Antibody Fv variants against the bacterial Rho-binding antiterminator

Target sequence: MKPEADQAYIPISCSIHDELLAAVMAKEPCELDCLSESGTMTRICGRIVDVYSRVGAEYLQLEDGTTLRLDRLRKFNGKSVHPA

Starting Fv: VH: DVQLQESGPSLVKPSQTLSLTCSVTGDSITDDDWSWIRKFPGNRLEYMGYVSYRGYTYYNPSLKSRISITRDTSKNQYYLDLNSVTTEDTATYYCANRFGEYWGQGTLVTVSA VL: DIVLTQSPATLSVTPGNSVSLSCRASQSISKSLHWYQQKSHESPRLLIKAADELESGIPSRFSGSGSGTDFTLSINSVETEDFGMYFCQQSYFKQHTFGGGTKLEIK

A model of the two together, with the target as the first chain:
Amino acid sequence: MKPEADQAYIPISCSIHDELLAAVMAKEPCELDCLSESGTMTRICGRIVDVYSRVGAEYLQLEDGTTLRLDRLRKFNGKSVHPA
Amino acid sequence: DVQLQESGPSLVKPSQTLSLTCSVTGDSITDDDWSWIRKFPGNRLEYMGYVSYRGYTYYNPSLKSRISITRDTSKNQYYLDLNSVTTEDTATYYCANRFGEYWGQGTLVTVSA
Amino acid sequence: DIVLTQSPATLSVTPGNSVSLSCRASQSISKSLHWYQQKSHESPRLLIKAADELESGIPSRFSGSGSGTDFTLSINSVETEDFGMYFCQQSYFKQHTFGGGTKLEIK
């Protein structure tokens, strides 16, 4: 069981959520730059098939079953999710 | 301490609309996706659909022309409407969050003339 | 639609012995397979999520394994409160589907 890493989850903005949902509808592969649990930036590529909330945190799911908690997302198709 | 409780009629006549309410306490319904699931006689479970934390819906294709799932965030409730029921819709209906961490107690709905 | 096939349909066991329950998916669902227990007149209770993650509050005698198409729920040293129905469920697609269940009963 993963320890409770986040005591206060901060949701992504409505505009970023809308872009992710648009990507789901477009069915196009996306590039996601994410912060790993160790603090290392990694790139994940694939088609986003779902965006959802589960027990207070937001996630996306890729076509291959990979899930990503959205507070770790840093770039979406090269675009920063947060101001640099 | 999230708790879910189904309410609504236990008997519905054929061709009518089955309407159920799920009341959620202990958390806001804007913090999860919320689903309806039913269990037929003979222990077969069917996922009916969900409403997302942002209000978007997904419906089981086999039910798509008859089902509606809505919510009222001010009452912290979400709802099932199933139109044009037949005796084949007799089942125990459960509300649950989308991924099954929390379930209501279930309510038996019988469709009978 | 993803079909989940559970076997056996009924499993008789003497308390204290260990058992394994099988769930097979009609196509790969990665690790998006979850296990529930349902006792008579109760709601389903999540036991294992994501194939092998034990849900909080579930006794450690329960464990899960598998990925892709073949999944197993194991119960070490079955206790009398463990008898009931067990269902697998996939969440890989938005249309979640359930297996037909395995009834665990006293031998």

The site comprised a helical face of the target (C14 to M25), strand residues including V49 to R54, E58 and Q61, and neighbouring loops. Fv residues are marked heavy or light and numbered sequentially along each chain; unmarked residues belong to the target. All structures and binding outcomes were computed, and none was measured.

1. Per the model, light K94R probably lowered affinity for the target. Neither the starting Fv nor this variant could be placed reliably, so no contact explained the result. The starting Fv remained the current lead.

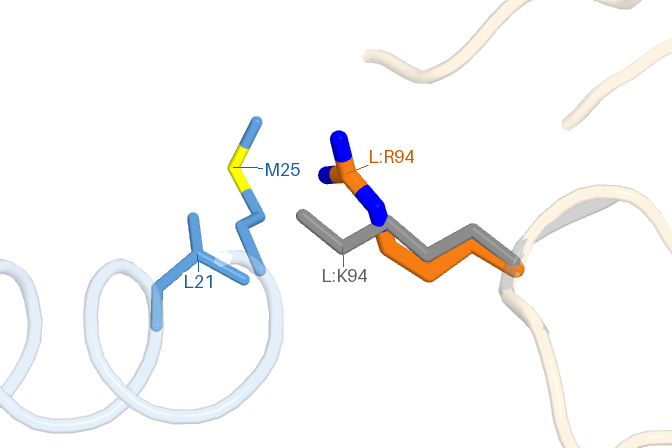
Overlay of light K94R near L21 and M25, with the old side chain gray, the new one orange and target residues blue. Throughout, dashed lines are the polar contacts of just the one model drawn; only those that persist from model to model count as bonds in the text.

2. Heavy R54N diminished predicted binding. It removed a positive charge from CDR-H2, but the docking was uncertain before and after, and the cause stayed unclear.

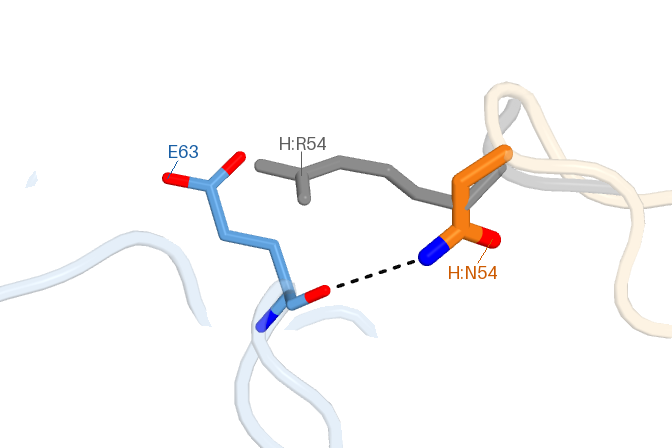
Overlay of heavy R54N near target E63.

3. For heavy R98K with light S30D, the predicted call was reduced binding. The pair exchanged one cation for another in CDR-H3 and added an acid to CDR-L1. The complex remained unresolved, and neither mutation could be singled out.

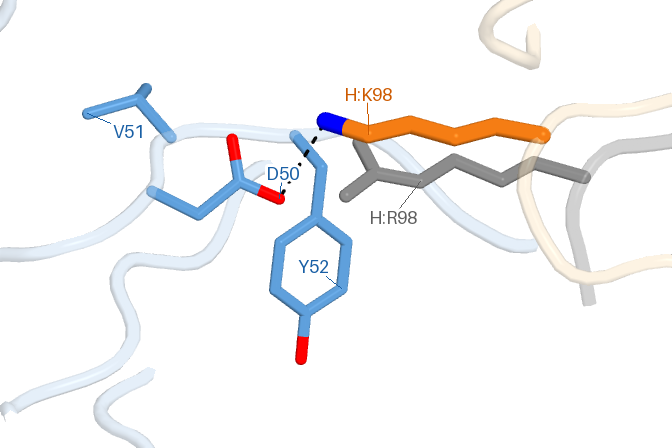
Heavy R98K with target D50, V51 and Y52.

4. The modelled grip of the heavy D31R variant tightened. A defined complex emerged, in which this CDR-H1 residue lay against G56 and hydrogen-bonded through its backbone to S53 and the G56 backbone. Since those bonds did not use the arginine side chain, shedding an acid near an acidic target may have mattered most. This became the current lead.

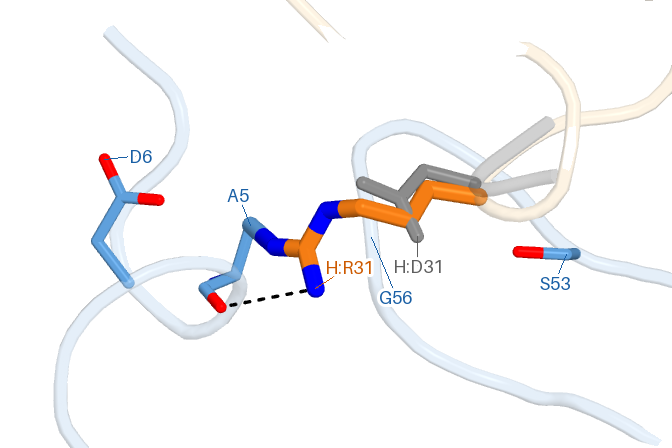
Heavy D31R with target S53 and G56.

5. Heavy D32E and R54K with light Y92D and K94G left the predicted hold looser than the current lead's. Heavy K54 still met H17 but lacked arginine's salt bridge to E58, and heavy E32 lost a hydrogen bond to the V55 backbone. Light D92 only grazed V49, while light G94 traded contact with D50 for a backbone bond to V49. Elsewhere, heavy R31 gained bonds to V55, but heavy D33 lost its bonds to S53, and heavy Y53 its bond to H17. The losses presumably outweighed the gains.

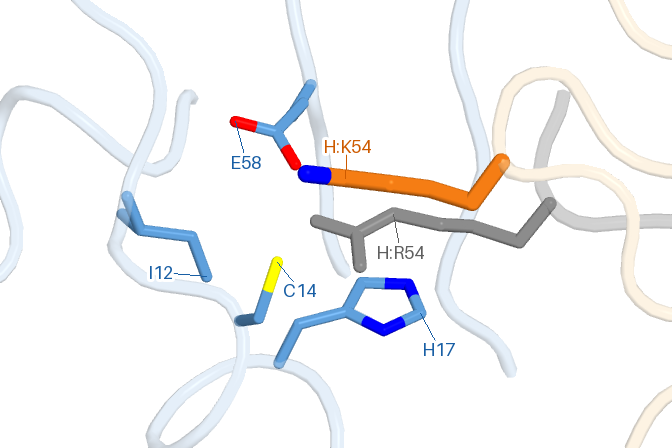
Heavy R54K with target H17 and E58.

6. Per the model, heavy D33N probably lowered affinity sharply. The aspartate had rested against Y52 and made two hydrogen bonds to the S53 backbone; with asparagine, the Fv had no dependable placement. The two are nearly the same size, which suggested that the carboxylate's charge or its paired acceptor oxygens mattered.

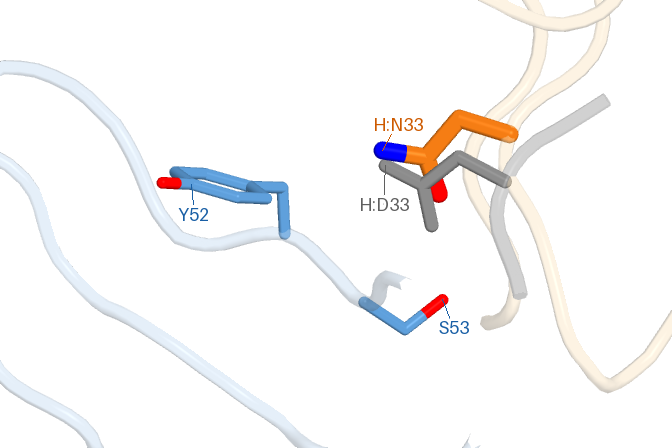
Heavy D33N with target Y52 and S53.

7. Light Y92L enhanced predicted binding. The CDR-L3 tyrosine had only skimmed Q61 and E63 to G65, whereas leucine settled against V49, plausibly a better match of two aliphatic side chains. The heavy chain adjusted too: heavy D33 gained a bond to S53, heavy R54 pressed against E58, and heavy R31 swapped a backbone bond from S53 to V55, although heavy D32 loosened from target R54 and V55. The mutation was kept.

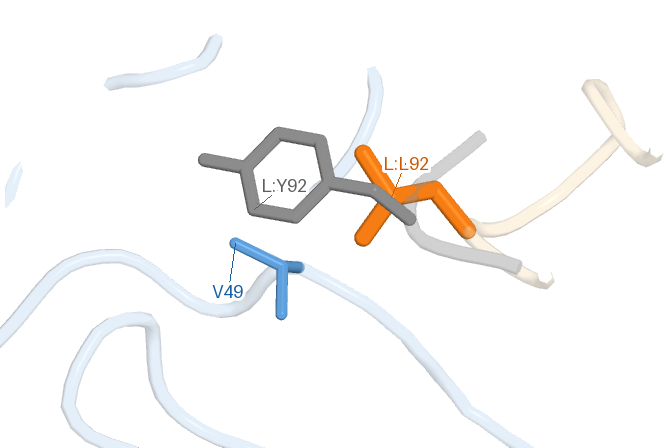
Overlay of light Y92L near target V49.

8. For heavy D32E, R98N and F99G with light F93N, the predicted call was greatly reduced binding. No credible complex remained. Heavy D32 had contributed little contact, but heavy R98 had formed a salt bridge with D50, heavy F99 had leaned on target Y52 and R54, and light F93 had covered V49. Removing a charge pair and two aromatic rings together was probably too costly.

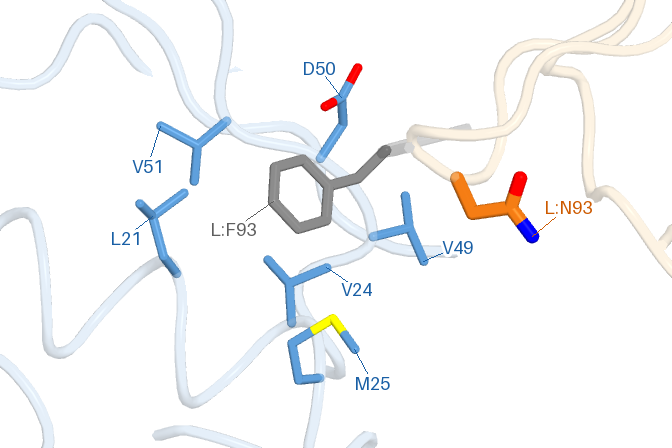
Overlay of light F93N near target V24, V49 and D50.

9. With light K94R, now made on the current lead, the modelled grip tightened. Lysine had just brushed M25, while arginine lay against V24 and D50, perhaps helped by its broad, flat guanidinium group. It was carried forward. The same mutation had set back the starting Fv, so its value apparently depended on the surrounding interface.

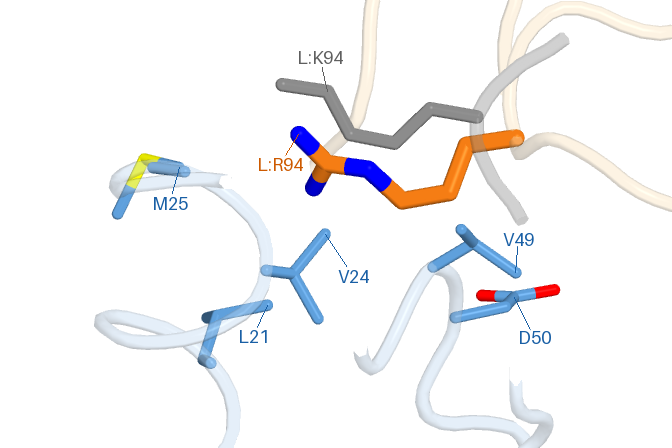
Overlay of light K94R near target V24, M25 and D50.

10. Heavy R31K, R54L and F99S with light R94G left the predicted hold far looser, and the docking became uncertain. Leucine could not reproduce the heavy R54 salt bridge to E58 or a side-chain bond to the I12 backbone. Serine lacked the ring that had met target Y52 and R54, and glycine had no side chain to offer V24 and D50. Heavy K31 kept the charge of the residue beside G56, but individual effects could not be separated.

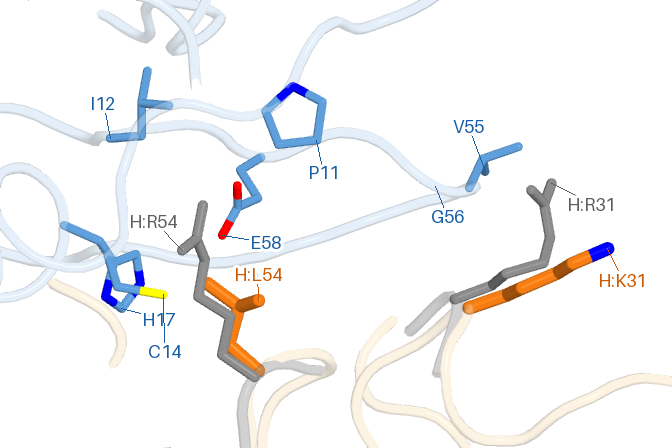
Overlay of heavy R54L and R31K near target I12, H17, G56 and E58.

11. Per the model, heavy Y53R, R54P and F99Y with light L92Y probably lowered affinity steeply. The Fv no longer docked convincingly. Heavy Y53 had lain along S53, G56 and E58, and proline next to it removed the E58 salt bridge and may have distorted CDR-H2. The variant also added a hydroxyl to the ring facing Y52 and undid the favourable leucine at V49.

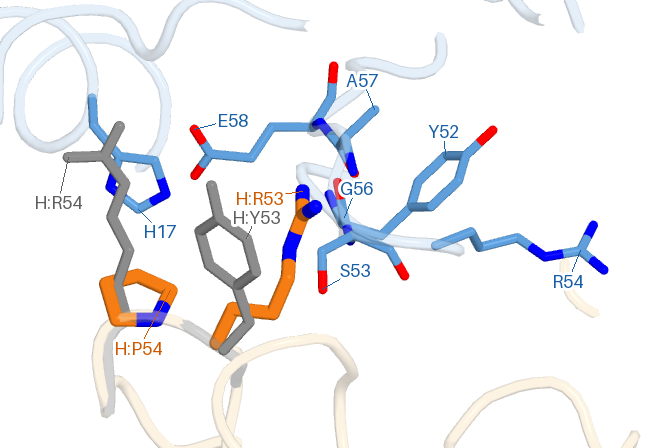
Overlay of heavy Y53R and R54P near target H17, S53 and E58.

12. Heavy E101D with light S30A, D52S and Q95L enhanced predicted binding. Heavy D101 preserved the salt bridge to target R54 with a shorter side chain. Light A30 gave up a hydrogen bond to the D64 backbone, and light positions 52 and 95 had no lasting target contact before or after. The contacts did not explain the gain, and all four mutations entered the current lead together.

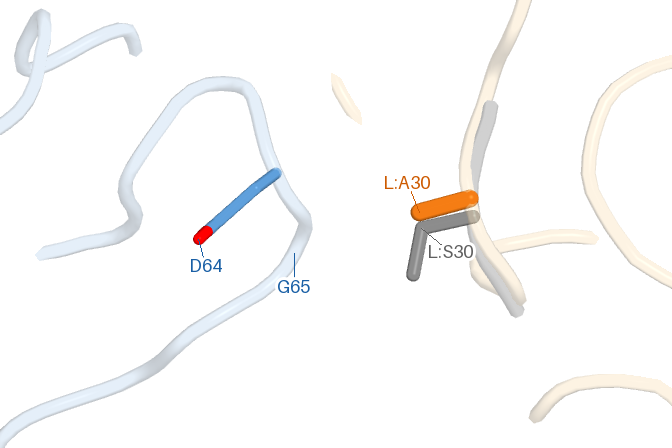
Light S30A with target D64 and G65.

13. For heavy D33Y and R98E with light L92Q and R94G, the predicted call was much weaker binding, without a trustworthy complex. A bulky ring replaced the aspartate bonded to S53, and an acid replaced the cation paired with D50, probably causing repulsion. The light chain also lost the leucine against V49, Q61 and E63 and the arginine against V24 and D50. Any of these could have contributed.

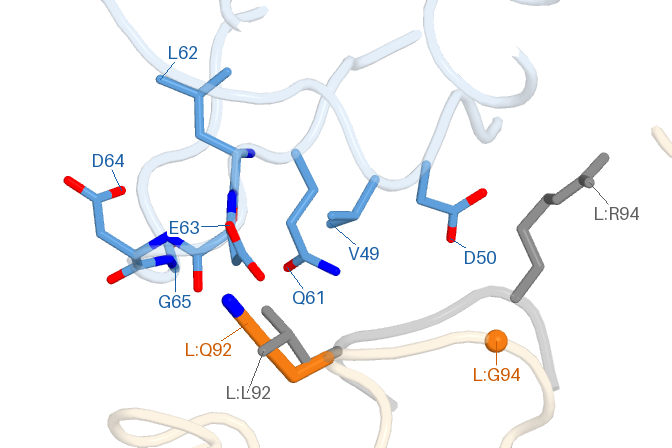
Overlay of light L92Q and R94G near target V49, D50, Q61 and E63.

14. The modelled grip of the light F93Y variant stayed about the same. Tyrosine kept the ring against V49 and added contact and a hydrogen bond with E63. That bond may only have repaid the cost of taking both groups away from water. The current lead kept phenylalanine.

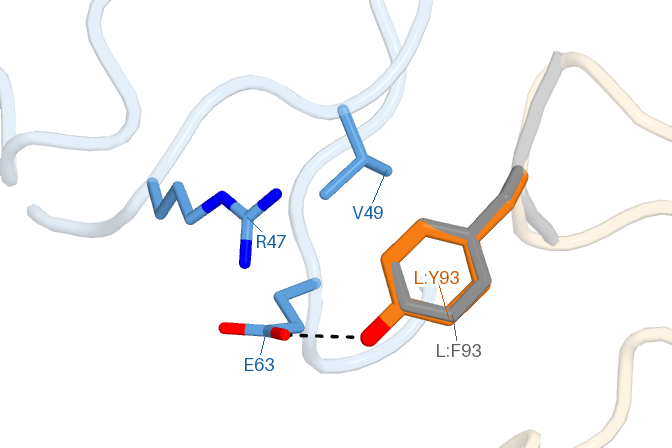
Light F93Y with target R47, V49 and E63.

15. Heavy R54W left the predicted hold looser. Tryptophan spread over M1 to P3, C14 and H17 and hydrogen-bonded to H17, but forfeited the E58 salt bridge and the I12 backbone bond. Heavy R31 and D32 gained contacts, while heavy D33 lost a bond to S53 and light L92 came away from V49. Broader contact seemed a poor substitute for arginine's specific polar pairings.

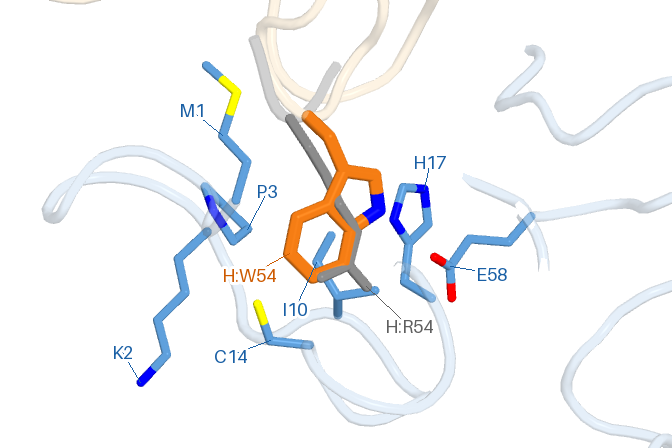
Heavy R54W with target M1, K2, P3, C14, H17 and E58.

16. Per the model, heavy R31S probably made little difference to affinity. Serine retained the backbone bond to G56, though not the V55 bond or the close fit against G56. This supported the idea that the earlier gain here came largely from removing aspartate. Arginine stayed in the current lead.

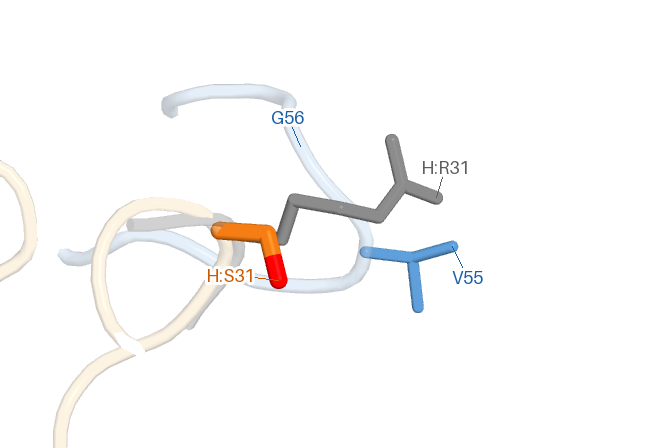
Heavy R31S with target V55 and G56.

17. Heavy Y53N with heavy R98K enhanced predicted binding. Asparagine stayed against S53 and hydrogen-bonded to E58, where tyrosine had simply rested. Lysine kept the D50 salt bridge and added contact with Y52, and the heavy D32 backbone gained a bond to S53. An amide donor suits a carboxylate, and lysine's methylenes can lie along a ring, so either mutation may have helped. Both were kept.

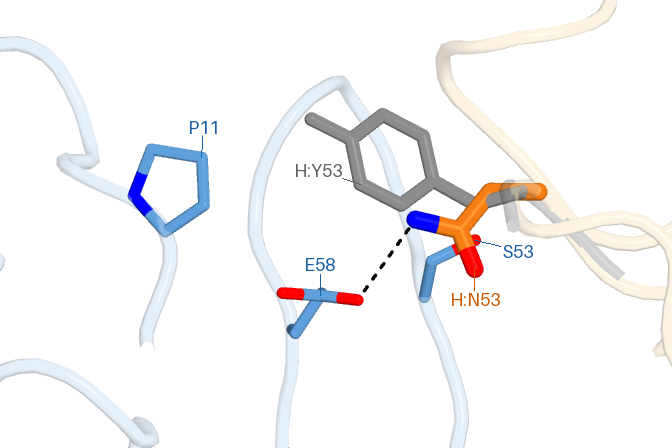
Heavy Y53N with target P11, S53 and E58.

18. For heavy R31D, R54K and Y58N with light A30D, the predicted call was a large loss of binding, with no settled placement. Acids now occupied positions that had faced G56 and the acidic D64. Lysine probably could not span I12, H17 and E58 as heavy R54 had, while heavy Y58 had made no persistent contact. No single cause was isolated, and the current lead stood.

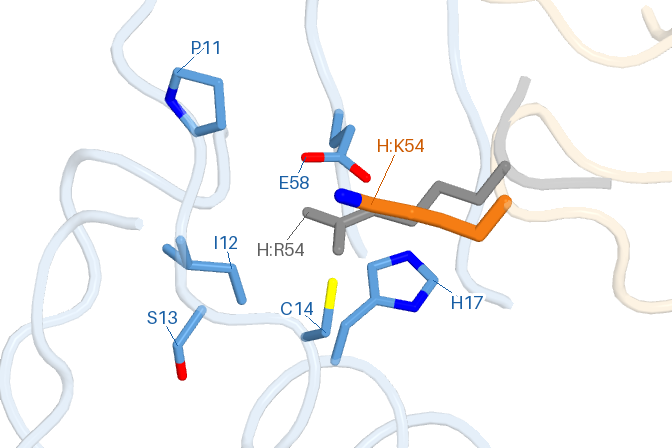
Heavy R54K with target I12, H17 and E58.

The best design was variant 17, with a confidently modelled interface and far better predicted binding than the start. It carried heavy D31R, Y53N, R98K and E101D, and light S30A, D52S, Y92L, K94R and Q95L.

Final Fv: VH: DVQLQESGPSLVKPSQTLSLTCSVTGDSITRDDWSWIRKFPGNRLEYMGYVSNRGYTYYNPSLKSRISITRDTSKNQYYLDLNSVTTEDTATYYCANKFGDYWGQGTLVTVSA VL: DIVLTQSPATLSVTPGNSVSLSCRASQSIAKSLHWYQQKSHESPRLLIKAASELESGIPSRFSGSGSGTDFTLSINSVETEDFGMYFCQQSLFRLHTFGGGTKLEIK

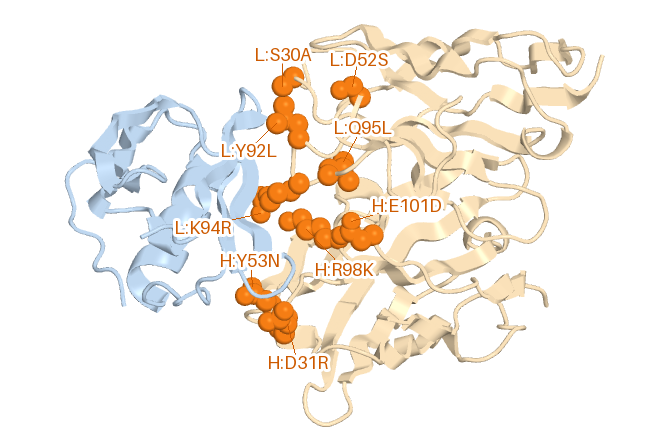
The final complex, with the target pale blue, the Fv pale orange and side chains that differ from the start as orange spheres.

The predictions favoured matched charges around the target's V49 to R54 strand: arginine at heavy 54 for E58, a cation at heavy 98 for D50, and an acid at heavy 101 for target R54. Aspartate at heavy 33 bonded to S53, supported by asparagine at heavy 53 reaching E58. Aromatic rings at heavy 99 and heavy 56 covered Y52 and the H17/L21 helix face respectively, although heavy 56 was never varied. Around V49 and V24, the preferred light-chain residues were leucine at 92, either phenylalanine or tyrosine at 93 and, once the interface had formed, arginine at 94. Heavy 31 bonded through its backbone and accepted arginine or serine.

The predictions disfavoured aspartate at heavy 31, even a conservative amide at heavy 33, and every variant that replaced heavy R54. Combinations that stripped several charged or hydrophobic contacts at once also fared badly.